Researcher: How does a nanobody grip a surface that mixes greasy side chains, which favor burial, with charged ones, which are costly to strip of water? The target is a LIM zinc-binding domain-containing protein from unclassified Erysipelotrichaceae, possibly just one domain of it.

Target sequence: MAKKIKTTNGWIAYMLNEKEILKLKEVHCFGSVCDSCNNHLTKGYYVPILNHCMCEHCFMDWEKISRYCERDVKYEQQNIKWFESWLVYLGNENRYNTR

Starting nanobody: QVQLQESGGGLVQAGGSLRLSCAVSGSISDIVEEGWYRQAPGKQREFVASILVNGVTDYRDSVKGRFTISRDNAKNTVYLQMNSLKPEDTAVYYCNASTFEEDEVDGLIEYWGQGTQVTVSS

The two are predicted to dock like this:
Amino acid sequence: MAKKIKTTNGWIAYMLNEKEILKLKEVHCFGSVCDSCNNHLTKGYYVPILNHCMCEHCFMDWEKISRYCERDVKYEQQNIKWFESWLVYLGNENRYNTR
Amino acid sequence: QVQLQESGGGLVQAGGSLRLSCAVSGSISDIVEEGWYRQAPGKQREFVASILVNGVTDYRDSVKGRFTISRDNAKNTVYLQMNSLKPEDTAVYYCNASTFEEDEVDGLIEYWGQGTQVTVSS
């Protein structure tokens, strides 16, 4: 189950387990690789401000150096809503896949 | 804090068409899903169509191919185009919108309009 968190640098992120990564790949939302290092991704983080899915190592590195910027919040919010609509889809697969 | 107002209902002959509109206002940036439901007298409210922010749509089997849901983001309005209408489509049609609870992604808050009557005569 995806978990919405607030990062130490002030941005929003979503923790994703392996089942969630695979389901998102099946609907072509992401590939199954980290967008920063290109290694295979079995669990990780979706980061709306980057529109990236990242492994834990790359996420922790990004979190250390990234700074919050209020001017980018609108872009973050757009990606949050796009991603959360995929979470609605995955949580209601019986409705959306029973036709 | 989301307000929904339906319009476009009325009387129509079987085989005709009708377009319902749902004007959406308030905290619209929080919405992840919008949809249409209907309720005929003496029956339970039933799902008709839905649209997600990511563009995925879904339809009740009995309306698939006849009804089309769409969204105009510039006007914050959701539409239901209803074609090839049948007397069995007679109902009050309700617009619906869903948001997640602020700190979670597994609980939805639903908002409803007041409904618009659609009557299909044979």

Modeller: The site is largely helical, and the binder meets it with all three CDR loops. Structures and binding effects here are model predictions, so experiments might disagree. Numbering is sequential along each chain, without an antibody scheme.

Researcher: Each mutant builds on the parent, the best design so far. What does I31E/N54H do, across CDR1 and CDR2?

Modeller: Predicted affinity falls sharply. In the parent, I31 grazes target K81, while N54 lies against target S85 and W86, its backbone hydrogen-bonding to S85. The mutant has no reliable docked structure, and either replacement could be responsible.

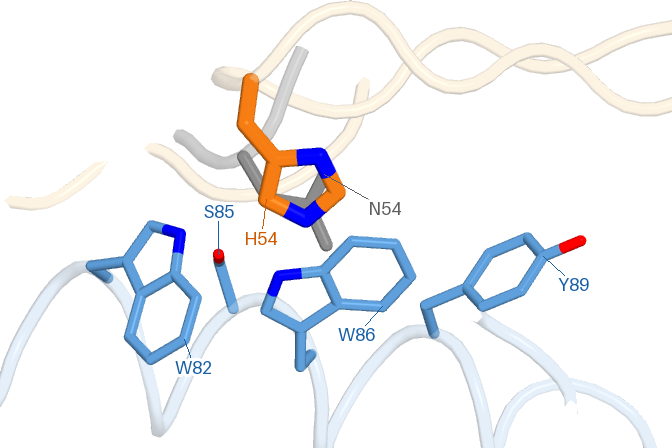
N54H near target W82, S85, W86 and Y89, with the old side chain gray, the new one orange and target residues blue. Only one of the repeated predictions is pictured each time, with dashes for its possible hydrogen bonds; the text goes by what most predictions agree on, which may be fewer bonds.

Researcher: And E33D/T57N, in the same loops?

Modeller: It is expected to be a much weaker binder. E33 makes a salt bridge with target R95 and a hydrogen bond with target Y96; T57 has no lasting contact. The shorter aspartate may not reach those partners, but the placement is uncertain and T57N could contribute.

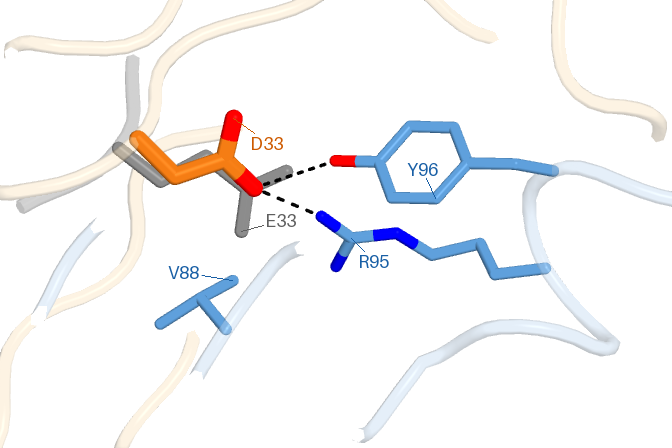
E33D near target V88, R95 and Y96.

Researcher: What about S29W/N54R/D58T/Y59W, again in CDR1 and CDR2?

Modeller: That underperforms badly in silico, with no dependable binding mode. S29 and Y59 only brush the target, but D58 rests against target Y96 and pairs with target R99, a salt bridge threonine cannot make. With N54 also replaced, the cause stays open.

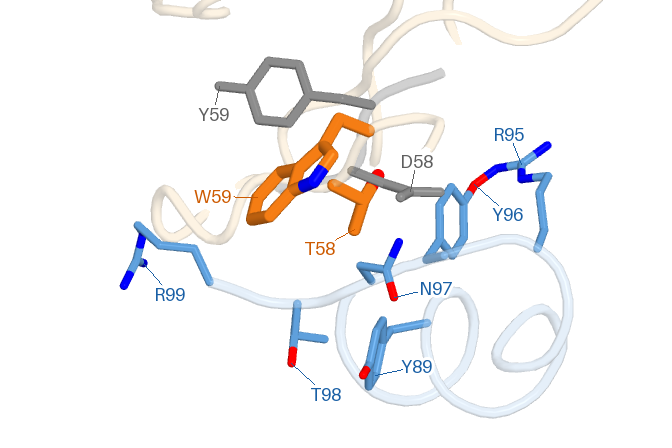
D58T and Y59W near target R95, Y96 and R99.

Researcher: N54P alone?

Modeller: It is predicted to bind far more weakly and cannot be placed with confidence. Proline lacks a backbone NH and restricts the loop, so it may disrupt the main-chain hydrogen bond to target S85.

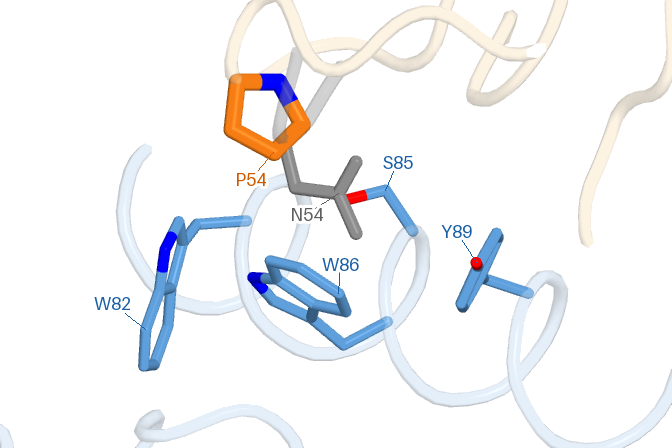
N54P near target W82, S85, W86 and Y89.

Researcher: How does S50M/F100E fare, in CDR2 and CDR3?

Modeller: The pair is predicted to impair binding severely, leaving the docking unresolved. S50 sits at the edge of target Y96, and F100 covers target E84 and V88. Glutamate would trade that hydrophobic cover for a negative charge beside E84, though methionine may hurt too.

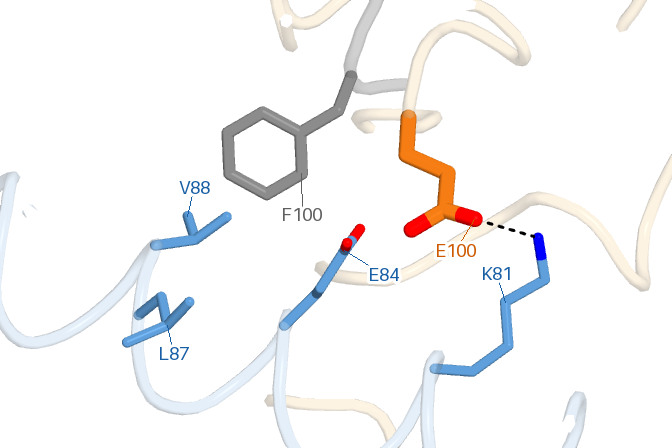
F100E near target K81, E84, L87 and V88.

Researcher: And T99D/E104S, both in CDR3?

Modeller: Predicted affinity rises, and this becomes the parent. Neither old residue holds a steady contact. Now D99 forms a salt bridge with target K81, despite the like-charged target E84 nearby, and S104 skims target K4. Binder V32, N54 and F100 gain contacts, while D58 and V105 lose some. The bridge is a plausible cause, but is not tested separately.

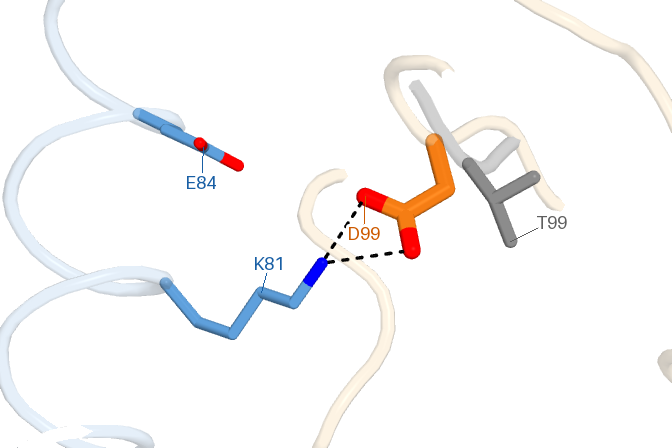
T99D near target K81 and E84.

Researcher: What happens with V32T in CDR1?

Modeller: It is expected to be a far weaker binder. V32 nestles among target K81, E84, S85 and V88, whereas the mutant finds no convincing fit. Threonine is about the same size, so the likely penalty is burying a hydroxyl in place of a methyl.

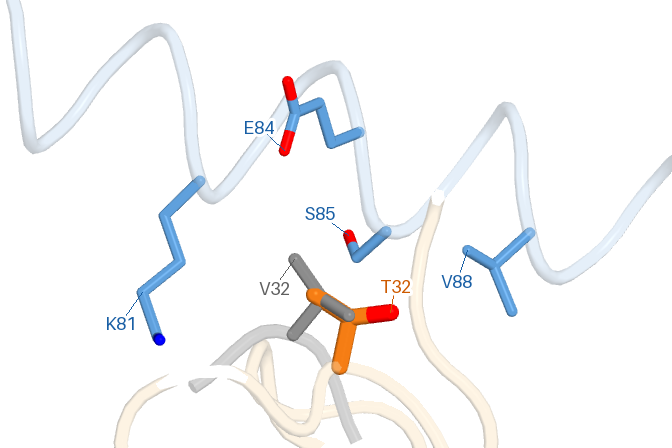
V32T near target K81, E84, S85 and V88.

Researcher: S50R/D106T, in CDR2 and CDR3?

Modeller: This is predicted to bind much more weakly. In this parent, S50 hydrogen-bonds to target Y96, and D106 just reaches target M1. Arginine may be too bulky, and would bring positive charge near target R95, but with two replacements and no trustworthy complex that is conjecture.

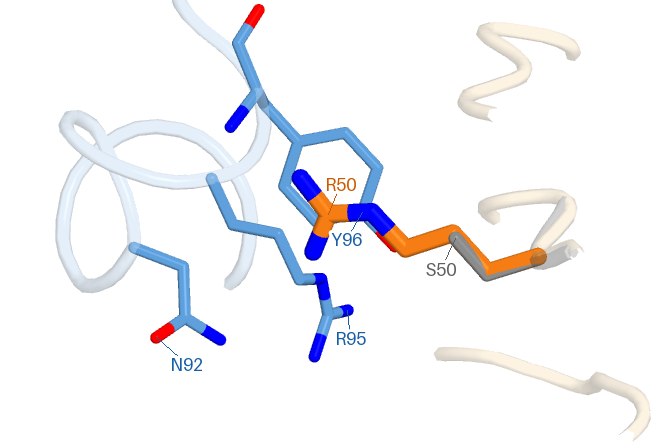
S50R laid onto the parent's pose, near target N92, R95 and Y96.

Researcher: What does V56L do in CDR2?

Modeller: It underperforms in silico. Valine touches target W86, Y89 and Y96; leucine keeps the first two but loses Y96. The compact branched shape seems to suit this aromatic cluster better.

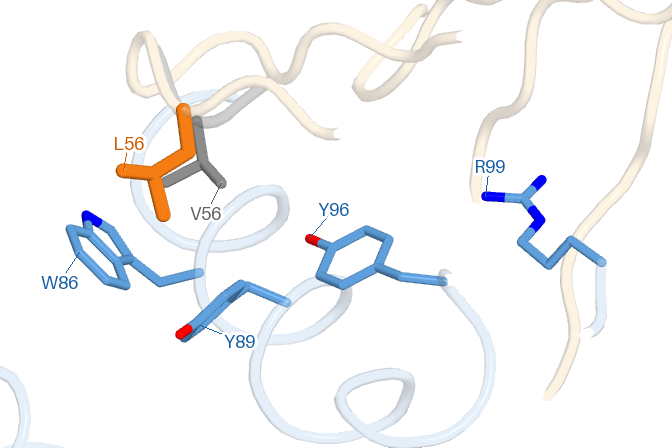
V56L near target W86, Y89 and Y96.

Researcher: And S50E?

Modeller: Predicted affinity falls steeply, with no credible docking. Glutamate replaces the small hydroxyl group that bonds to target Y96. Mutants carrying neutral, positive and negative residues here all fare poorly, which suggests limited room.

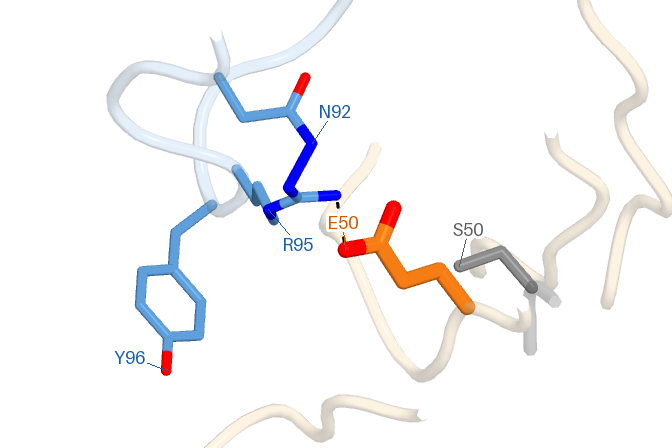
S50E near target N92, R95 and Y96.

Researcher: How about V53L in CDR2?

Modeller: It is predicted to improve binding and joins the parent. Both side chains lean on target K81, and binder E33 gains contact with target V88. Leucine may cover the lysine's hydrocarbon stem better, though the contacts hardly show why.

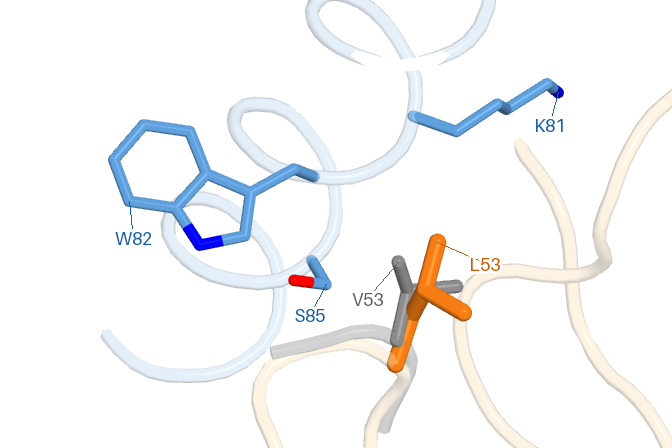
V53L near target K81, W82 and S85.

Researcher: D30P, in CDR1?

Modeller: That is expected to be a weaker binder. Either residue makes only glancing contact with target K81, so the contacts offer no explanation. Lost charge attraction or altered loop shape might matter.

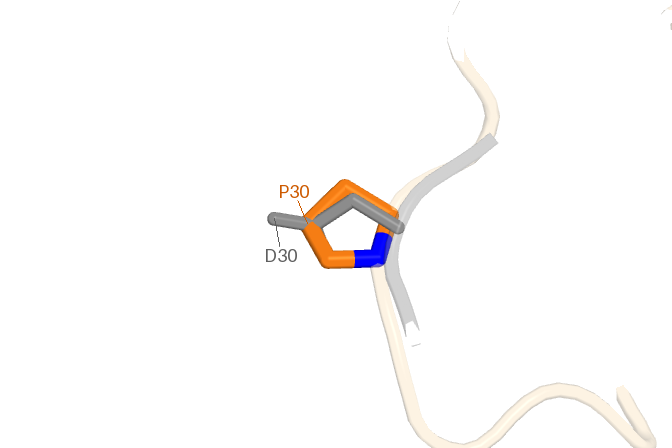
D30P, with no target residue close enough to be drawn.

Researcher: What about S50D/L52G/N54Q/T57F, all in CDR2?

Modeller: The set is predicted to impair binding heavily, and no firm pose emerges. Glycine removes the side chain that spans target V88, Y89 and Y96. The hydrogen bonds from S50 to target Y96 and N54 to target S85 are also at risk, while T57 is marginal. No single replacement can be blamed.

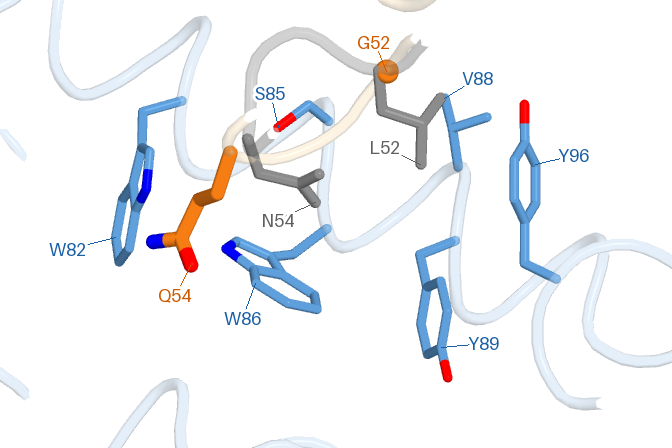
N54Q and L52G laid onto the parent's pose, near target S85, W86, V88, Y89 and Y96.

Researcher: And E33F/L53F?

Modeller: This is predicted to bind more weakly, and the pose shifts. F33 meets target V88 and Y89 but gives up the polar links to R95 and Y96. F53 spreads over target Q78, K81 and W82, with a backbone bond to S85. Binder S29, V32 and Y37 gain contacts, but N54 loses its hydrogen bonds and V32 leaves target V88. The added contact apparently cannot repay those losses.

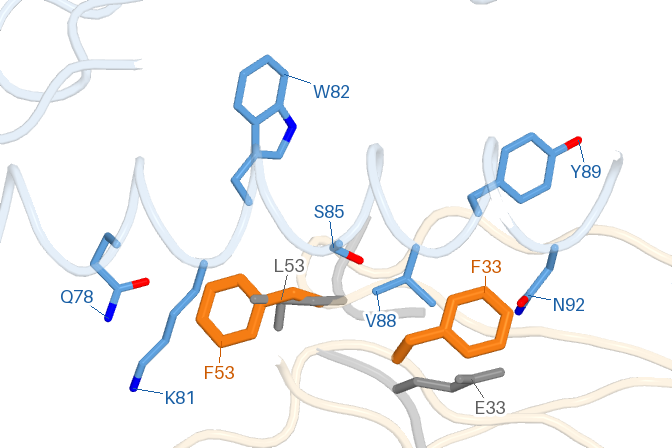
E33F and L53F near target Q78, K81, W82, V88 and Y89.

Researcher: F100Y, in CDR3?

Modeller: Predicted affinity is essentially unchanged, so the parent keeps phenylalanine. Both rings lie over target E84, L87 and V88, and binder framework residue F47 picks up target R95. The hydroxyl seems tolerated without adding much.

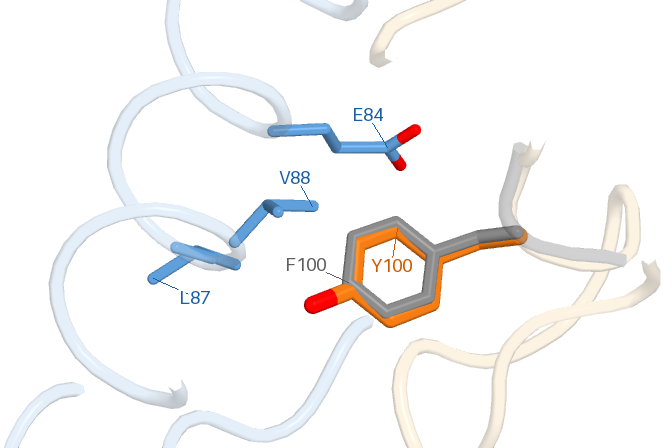
F100Y near target E84, L87 and V88.

Researcher: What does S29Y/N54I/D58S/E101P do, across all three loops?

Modeller: It outperforms the parent in silico and is carried forward. Y29 settles against target Q77 and K81, which serine only grazes. I54 loses asparagine's side-chain hydrogen bond but keeps the backbone one to target S85, and extends its contact from S85 and W86 to W82 and Y89. S58 stays against target R95 and Y96 and hydrogen-bonds to the R95 backbone. P101 brushes target K4, where glutamate has no steady partner.

Binder V32 and L53 also gain backbone bonds to target S85, while V56 loses target W86 and F100 loses target L87. Isoleucine plausibly suits its aromatic surroundings, but the four replacements share the credit.

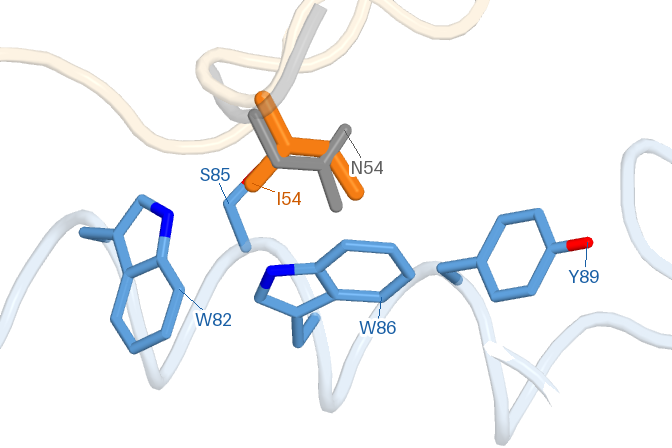
N54I near target W82, S85, W86 and Y89.

Researcher: Which design comes out best overall?

Modeller: That one, carrying S29Y/V53L/N54I/D58S/T99D/E101P/E104S. It is predicted to bind far more tightly than the start, with a confidently modelled interface.

Final nanobody: QVQLQESGGGLVQAGGSLRLSCAVSGSIYDIVEEGWYRQAPGKQREFVASILLIGVTSYRDSVKGRFTISRDNAKNTVYLQMNSLKPEDTAVYYCNASDFPEDSVDGLIEYWGQGTQVTVSS

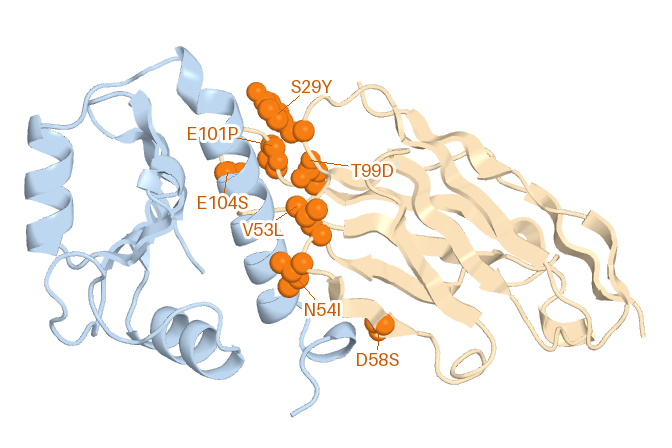
The whole final complex, with the target pale blue, the binder pale orange and side chains that differ from the start as orange spheres.

Researcher: So what does this target want from a binder?

Modeller: The predictions favor hydrophobic cover over the helical face: valine at binder 32, leucine at 52 and 53, valine at 56, and phenylalanine or tyrosine at 100. The best design adds Y29 against target Q77 and K81, and I54 among the target's aromatic rings, though their separate worth is unknown.

Polar groups appear to work where they have partners: binder E33 with target R95 and Y96, small serines at 50 and 58 with target Y96 and the R95 backbone, and D99 with target K81. The main chain at binder 32, 53 and 54 hydrogen-bonds to target S85.

Single replacements argue against threonine at binder 32, glutamate at 50, proline at 30 or 54, and leucine at 56. Combined ones suggest, less firmly, avoiding other large residues at 50, glycine at 52, negative charge at 100 and the loss of E33.